The target was a phosphohydrolase from Rhodospirillales.

Target sequence: MNEHARAYPGRPFVGVGVVVFRQSDVLLTKRGKQPRLNSWSIPGGAQEIGETIEEAACREVLEETNVRIKNLGLIDVINSINHDDNNRVKFHYTLVDFVANWKSGEIVAGDDAADARWVSLSELADYKLRPLTLNVIRSANKFRKSSSFELRERSNTIL

Starting minibinder sequence: ELREILEKYKNTDDAEYIAEWIKELLQYFGRKAYEEAYELAKEIFEKAGNEELFERVKEILKRLLR

Folding the sequences together gives this model.
């Protein structure tokens, strides 16, 4: 997620993360570059000028995994502020996390991802995920169970 | 959750992952979450007979939280 070109910014960036479900499986991507090379996480990246946060979410999932998504729900907005050894802010993101459903596409790992796969909720512990990542996946799972019940009684609403 | 992750890794040598994991709890979830994870790691790793893992986690945490 963080790239060297985004170190020591003049202002915060907005980033998106997307917990994508296909049935009971979650889409994970493996980083193909530093920082955190070869670590697993959810797909995501920086919002580009001219995009809504929903457009950024769809674009990042498509770019990294070839997967198209639907039914985006907003889960959380998180402060991600990281300091260097001299207590200067090195990276500053406002992270907007979504849950979504798989719409179409079979996984093909993209430019920024070394690998991507569908992973069951029971297997997540095998992937050495960060606490923040595990927390958002669990929140997304709770959200989709609630929203799926209510959406069946009402029309599907994206955000 | 905390327990599930710590139980999963109790018989490994993944001290750096566990230490970074616990350190991130402090950053994003606060002092209470950090302290709970620290004490739970001690309990679980000692019960599993892997005191060496916990000692290495402690050492790494001291470095990371300086």
């Amino acid at each position: 997620m963080n790239e060297h070109a985004r170190a020591y910014p003049g202002r915060p960036f907005v980033g998106v993360g997307v917990v994508v479900f296909r049935q009971s499986d979650v889409l994970l991507t493996k980083r193909g570059k530093q920082p955190r090379l070869n670590s697993w996480s959810i797909p995501g990246g920086a919002q580009e000028i001219g995009e809504t946060i929903e457009e950024a979410a769809c674009r990042e999932v498509l770019e990294e995994t070839n997967v198209r998504i639907k039914n985006l729900g907003l889960i959380d907005v998180i402060n991600s502020i990281n300091h260097d050894d001299n207590n200067r802010v090195k990276f500053h993101y406002t992270l907007v996390d979504f849950v979504a459903n798989w719409k179409s596409g079979e996984i093909v790992a993209g430019d920024d991802a070394a690998d991507a796969r569908w992973v069951s909720l029971s297997e997540l512990a095998d992937y050495k995920l960060r606490p923040l990542t595990l927390n958002v996946i669990r929140s997304a799972n709770k959200f989709r169970k609630s929203s799926s019940f209510e959406l069946r009684e009402r029309s599907n609403t994206i955000l | 959750e905390l327990r599930e992750i710590l139980e999963k890794y109790k018989n490994t040598d993944d001290a750096e992952y566990i230490a970074e994991w616990i350190k991130e709890l402090l950053q994003y979830f606060g002092r209470k979450a950090y302290e709970e994870a620290y004490e739970l790691a001690k309990e679980i790793f000692e019960k599993a007979g892997n005191e060496e893992l916990f000692e290495r986690v402690k050492e790494i945490l001291k470095r990371l939280l300086r």

All structures and outcomes described here were predicted by a model, and none was measured in an experiment.

Round 1 made the mutation E24D in helix 2 of the binder, where E24 formed a salt bridge with target R130 and lay against both R130 and P131. As modelled, the mutation appeared to leave binding about the same, and the starting sequence remained the working design. D24 kept the salt bridge and the P131 contact, while binder Y28 gained a contact with target I78. The shorter acid apparently still reached far enough to do much the same job.

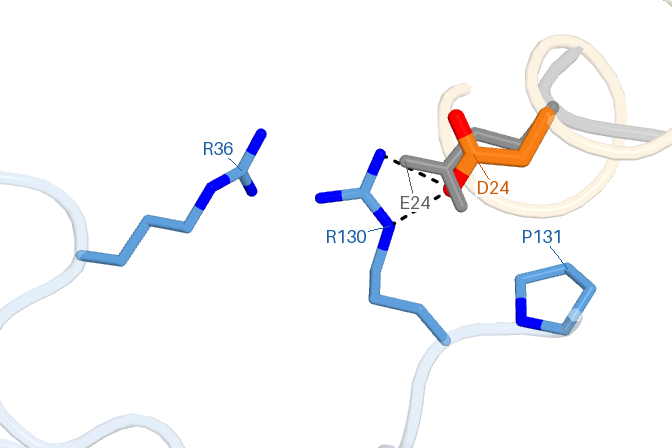
Binder E24D beside target R36, R130 and P131, with the old side chain in gray, the new one in orange and the target residues in blue. The close-ups each come from a single predicted structure, whose polar contacts are dashed; some don't hold up in repeat predictions, and the text doesn't count them.

Round 2 tried E24S, replacing the same glutamate and its contacts to target R130 and P131 with a small, neutral residue. The predicted effect on binding was strongly unfavorable, and the mutation was dropped. The model could not place this binder on the target with confidence, so no new contacts could be read. Serine may have offered neither the charge to pair with R130 nor the bulk to cover P131.

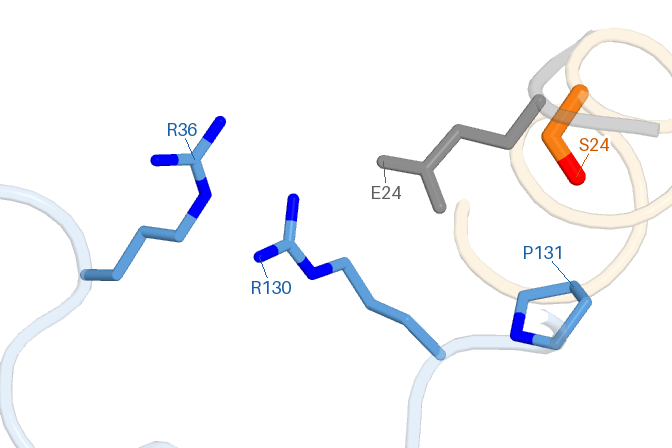
Binder E24S, shown with target R36, R130 and P131.

Round 3 introduced Y17V in helix 2. Binder Y17 had rested against target K128 and hydrogen-bonded to the backbone of L129. The calculation suggested poorer binding, so tyrosine stayed. V17 made no lasting contact with the target, and other interactions went too: binder Y9 with the target A125 backbone, binder D14 with target K128, and binder W21 with target R130. Valine lacks both the reach and the hydroxyl of tyrosine, which probably helped hold this whole patch in place.

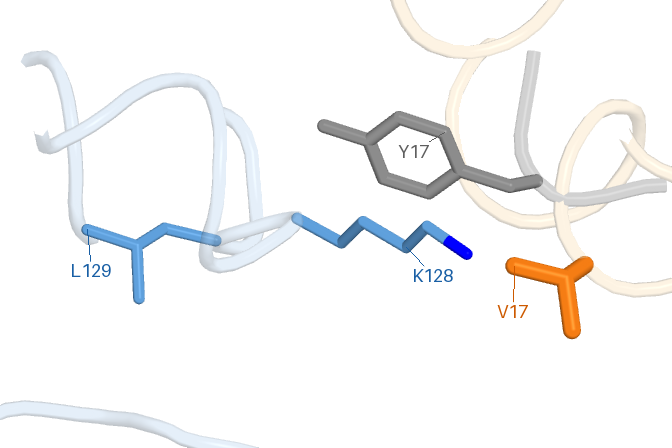
Binder Y17V next to target K128 and L129.

Round 4 tested L25K, at a helix 2 leucine that sat against target P131. Compared with the working design, this binder showed a large loss of predicted affinity and was set aside. No reliable bound arrangement emerged. A plausible reading was that the nonpolar proline ring gave a lysine nothing to offset the cost of drawing its charge away from water.

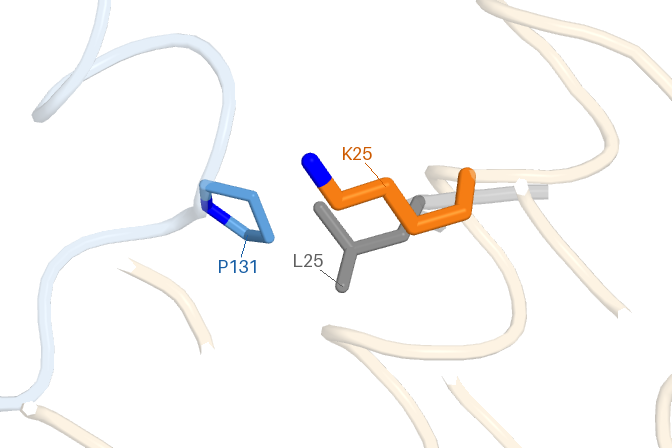
Binder L25K and target P131.

Round 5 moved to helix 1 with I5M, where the binder's isoleucine touched target A125 and L134. In the model the change appeared to impair binding, and it was not kept. M5 did not stay in contact with the target, and binder W21 lost its contact with target R130. Both side chains are hydrophobic, so shape was the likelier issue: the branched, stiffer isoleucine may have settled on this surface better than a flexible methionine.

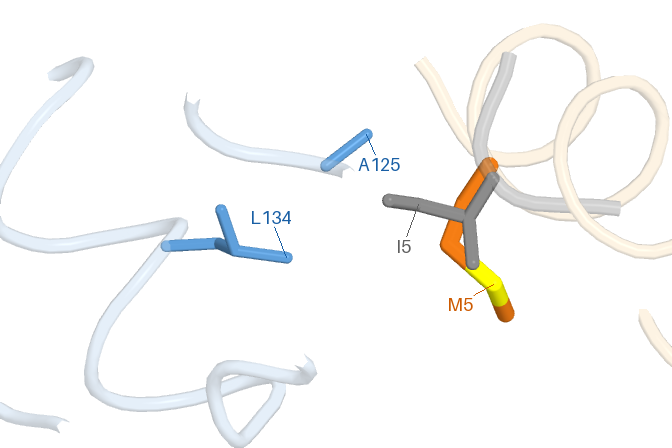
Binder I5M with target A125 and L134.

Round 6 reversed a charge in helix 1 with E4R. Binder E4 had only grazed target A125 and R138. The computed effect was unfavorable for binding, and glutamate was retained. R4 found no consistent partner on the target, so the contacts did little to explain the result. Placing a positive charge in the neighborhood of target R138 may have carried an electrostatic cost.

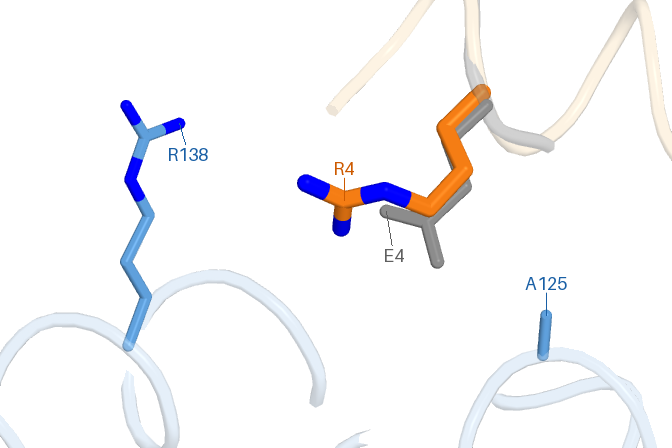
Binder E4R, shown with target A125 and R138.

Round 7 made E24Y, putting an aromatic ring in place of the binder acid that paired with target R130 and touched P131. The prediction suggested essentially unchanged binding, and the working design stood. Y24 lay against target P131 and L132, binder E20 took up a salt bridge with target R130, and binder Y17 gained packing against target L129. In exchange, binder I5 lost target L134, and binder W21 lost its hydrogen bond to target L129 and its contact with R130. Gains and losses seemed to cancel, implying that position 24 did not strictly need an acid.

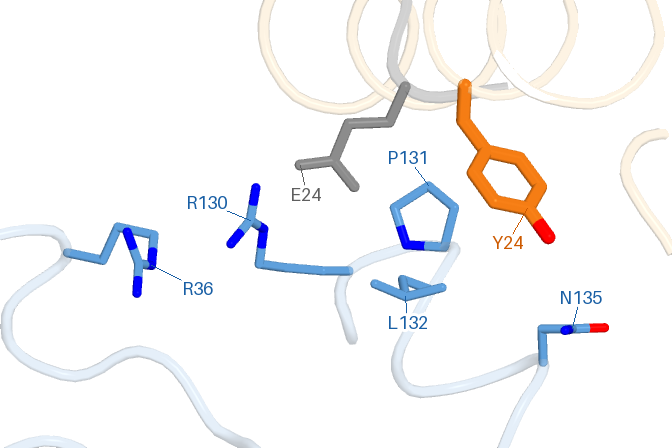
Binder E24Y among target R36, R130, P131, L132 and N135.

Round 8 introduced E1M in the loop at the binder's N-terminus, where glutamate leaned on target R138. Relative to the working design, the variant showed a gain in predicted affinity, and E1M was carried forward. M1 kept the R138 contact and also reached target L134, although binder Q27 lost its hydrogen bond to target N82. The long, nonpolar side chain probably extended the hydrophobic cover that binder I5 and W21 already gave L134.

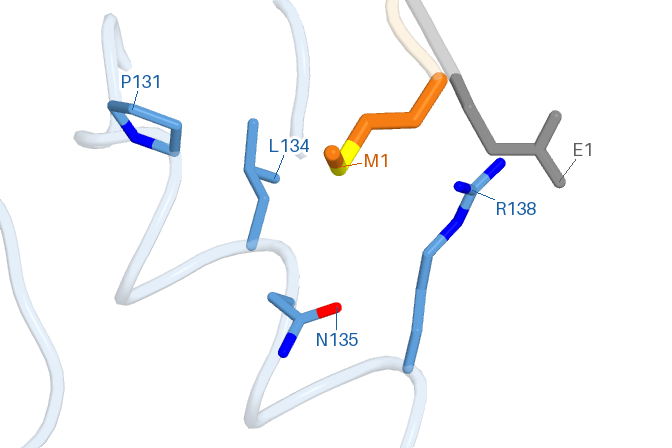
Binder E1M with target P131, L134, N135 and R138.

Round 9 added Y28R to the new working design. In helix 2, binder Y28 touched target I78 and L132 and hydrogen-bonded to S80. Once modelled, the mutation appeared to impair binding severely, and it was discarded. R28 hydrogen-bonded to target S80 and the N79 backbone, but its charge sat close to target R130. Binder Q27 also lost its bond to the target I81 backbone, and binder F29 lost target L132. Charge repulsion and reduced nonpolar packing likely outweighed the added polar contact.

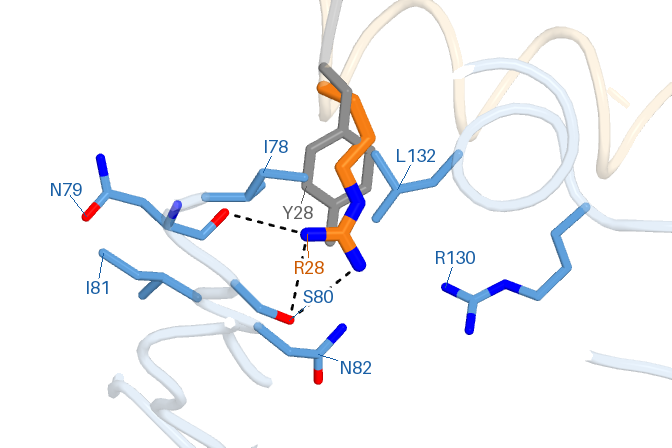
Binder Y28R beside target I78 through N82, R130 and L132.

Round 10 repeated E24D, now alongside M1. Here binder E24 formed salt bridges with target R36 and R130 and lay against R130 and P131. The predicted effect was roughly neutral, so E24 remained. D24 held on to R130 and P131 but not R36, while binder Q27 regained its hydrogen bond to target N82. The R36 pairing may have been worth little, or the restored bond may have made up for it.

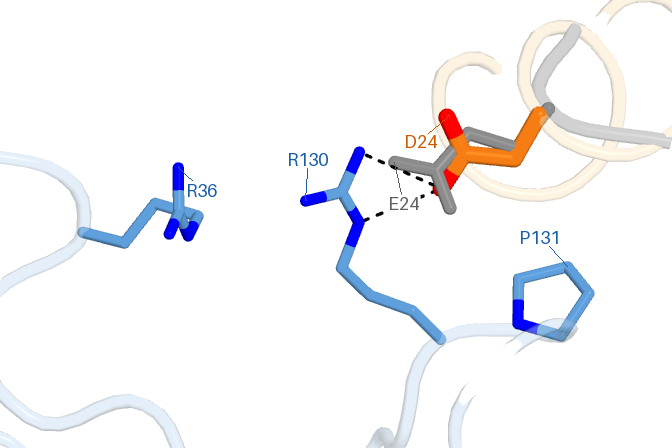
Binder E24D, drawn with target R36, R130 and P131.

Round 11 tried L25F, enlarging the binder side chain that met target P131. The calculation pointed to poorer binding, and leucine was kept. F25 still touched P131, and binder M1 picked up target N135. However, binder I5 lost target A125, binder F29 lost target L132, and binder Q27 lost its bond to the target I81 backbone. The ring was probably too bulky for this spot and shifted the surrounding interface.

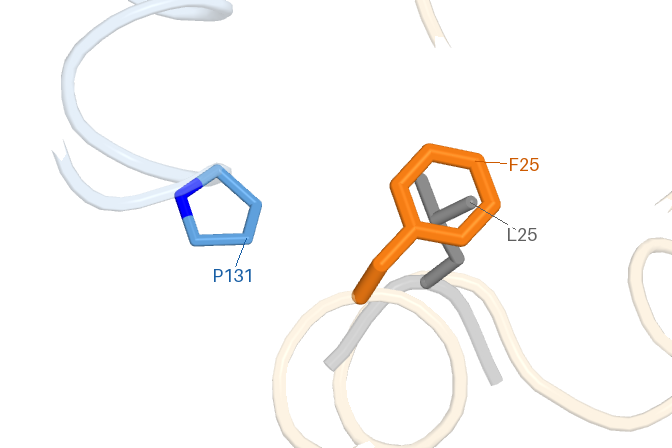
Binder L25F next to target P131.

Round 12 tested Y9M in helix 1. Binder Y9 had hydrogen-bonded to the backbone of target A125 and rested on K128. Against the working design, the variant showed a loss of computed affinity and was not adopted. M9 had no persistent target contact. Binder T12 came against target K128, but binder K8 stopped packing against target D126, and binder Y17 lost its bond to the target L129 backbone. Methionine cannot replace the tyrosine hydroxyl, which seemed to help align the binder with this target loop.

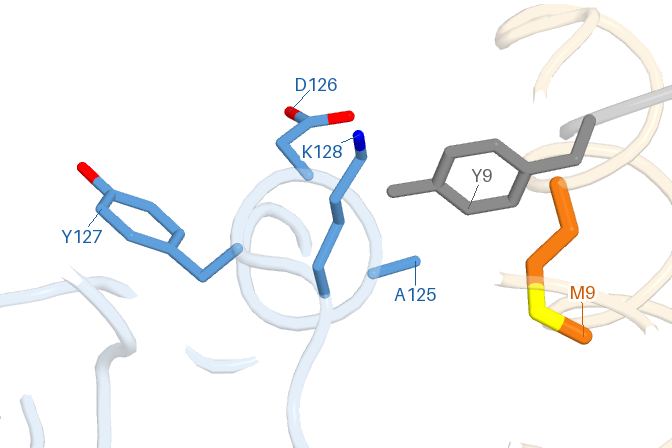
Binder Y9M with target A125, D126, Y127 and K128.

Round 13 made Y28E, exchanging the binder tyrosine that contacted target I78, S80 and L132 for an acid. The modelled change appeared to weaken binding, and the working design kept Y28. E28 only brushed target N79 and L132, and binder Q27 again lost its bond to the target I81 backbone. With both charges now disfavored here, the ring's packing and its hydroxyl looked like the useful features.

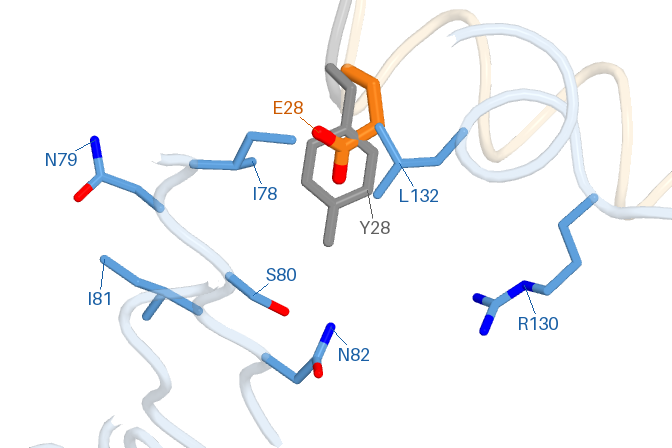
Binder Y28E, shown with target I78 through N82, R130 and L132.

Round 14 introduced K8S in helix 1, where the binder's lysine lay against target D126 and formed a salt bridge with it. The computed effect on binding was highly unfavorable, and the mutation was rejected. The binder's position on the target became too uncertain for its contacts to be read. Serine has neither the length nor the charge of lysine, so losing the D126 pairing was the most likely cause.

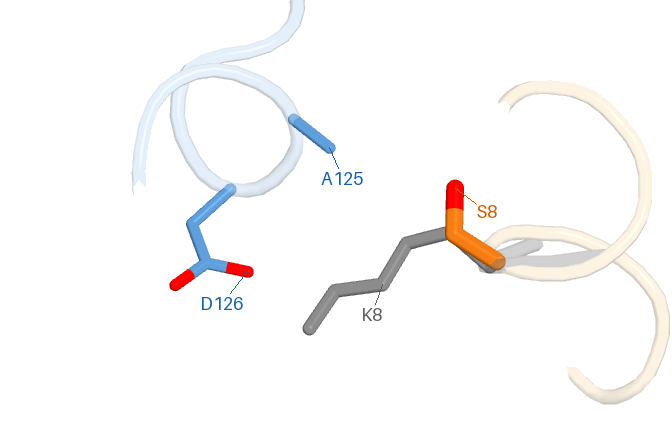
Binder K8S laid onto the earlier design's pose, with target A125 and D126.

Round 15 returned to the binder's N-terminus with M1S, where methionine touched target L134 and R138. The prediction suggested weaker binding, so M1 stayed. S1 kept no regular contact with the target. This supported the idea that E1M had helped by adding nonpolar packing, since merely having an uncharged residue there was not enough.

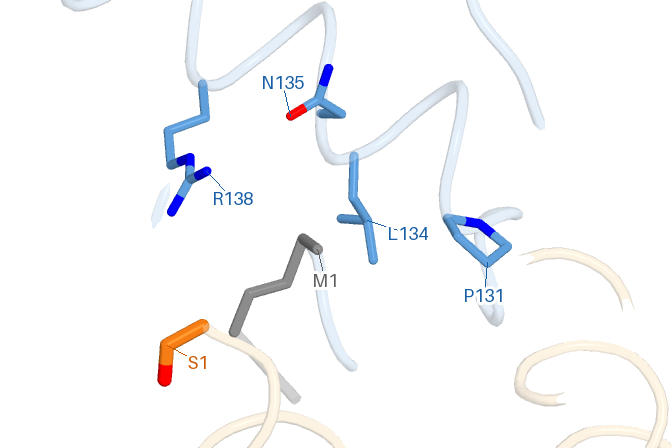
Binder M1S beside target P131, L134, N135 and R138.

Round 16 tried M1R, giving the binder a long, charged side chain where methionine met target L134 and R138. In comparison with the working design, predicted affinity fell sharply, and the mutation was dropped. R1 still touched R138, bringing two positive charges together, and no longer touched L134. Repulsion on top of the lost packing could explain why arginine fared worse than serine.

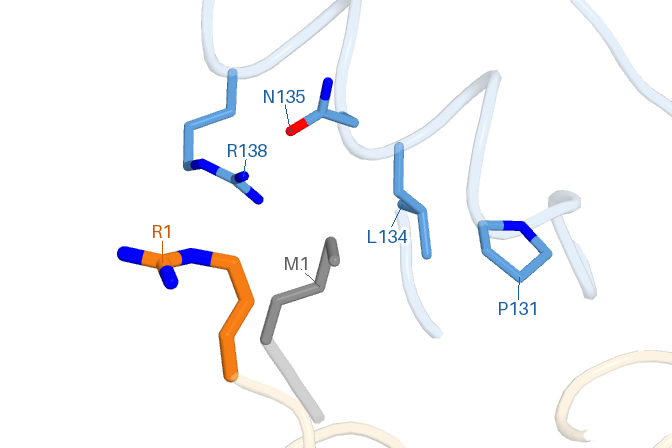
Binder M1R with target P131, L134, N135 and R138.

Round 17 tested Y28N, a small, neutral amide in place of the binder ring that lay against target I78 and L132 and bonded to S80. In the model it appeared to impair binding, and tyrosine was retained. N28 kept only the L132 contact. Binder M1 gained target N135, but binder Q27 lost its bond to the target I81 backbone. That bond had disappeared with each replacement of Y28, suggesting that the tyrosine also held its neighbor against the target strand.

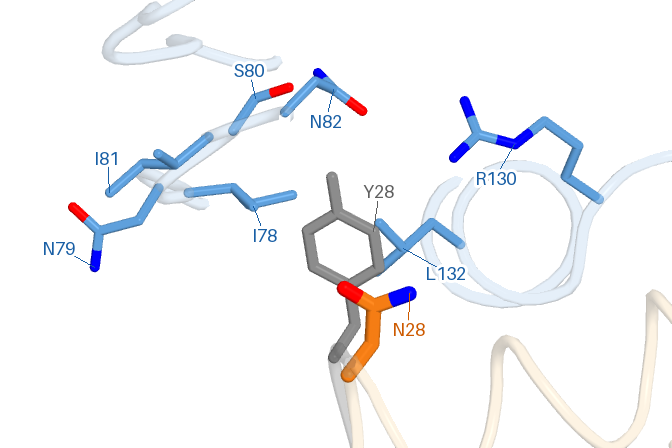
Binder Y28N next to target I78 through N82, R130 and L132.

Round 18 made W21F in helix 2. Binder W21 hydrogen-bonded to the backbone of target L129 and sat against P131 and L134. The predicted effect on binding was strongly favorable, and W21F joined the working design. F21 kept both nonpolar contacts but, having no indole nitrogen, gave up the hydrogen bond. The contacts alone did not account for so large a gain. Perhaps the smaller, wholly nonpolar ring fitted more comfortably against the proline and leucine.

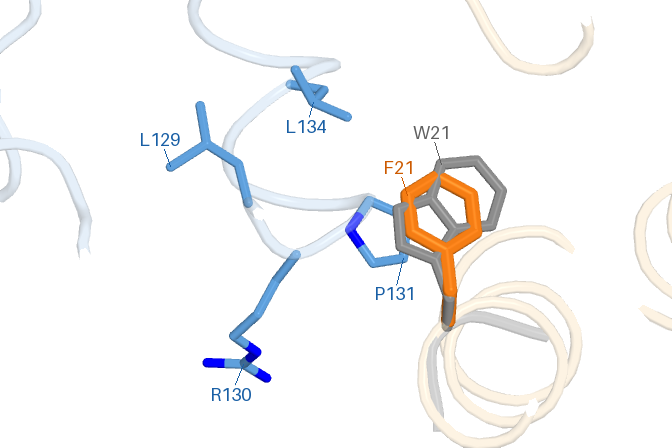
Binder W21F with target L129, R130, P131 and L134.

The best design overall carried E1M and W21F. It was predicted to bind far better than the starting design, and its interface was modelled with confidence.

Final sequence: MLREILEKYKNTDDAEYIAEFIKELLQYFGRKAYEEAYELAKEIFEKAGNEELFERVKEILKRLLR

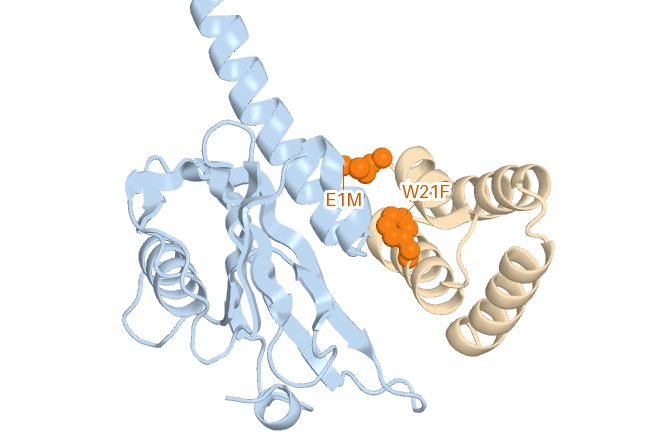
The whole final complex, with the target in pale blue, the binder in pale orange and the side chains changed by E1M and W21F as orange spheres.

Taken together, the predictions favored well-fitted nonpolar side chains over target A125, P131, L132 and L134. On the binder, that meant methionine at position 1, isoleucine at 5, phenylalanine at 21 and leucine at 25, with the unvaried F29 alongside. They also favored tyrosines at binder positions 9, 17 and 28, each combining packing with a hydrogen bond, to the target's A125 backbone, L129 backbone and S80 respectively.

Around this patch, the predictions favored a lysine at binder position 8 to pair with target D126. Binder D14 paired with target K128 and binder Q27 bonded to the target I81 backbone, though neither was mutated. Binder position 24 accepted either acid facing target R130, or a tyrosine that packed nearby. The changes predicted to be most worth avoiding were positive charges at binder positions 1, 25 and 28 and serine at 8 or 24, followed by arginine at 4, serine at 1, methionine at 5, phenylalanine at 25, and the other replacements tried for the interface tyrosines.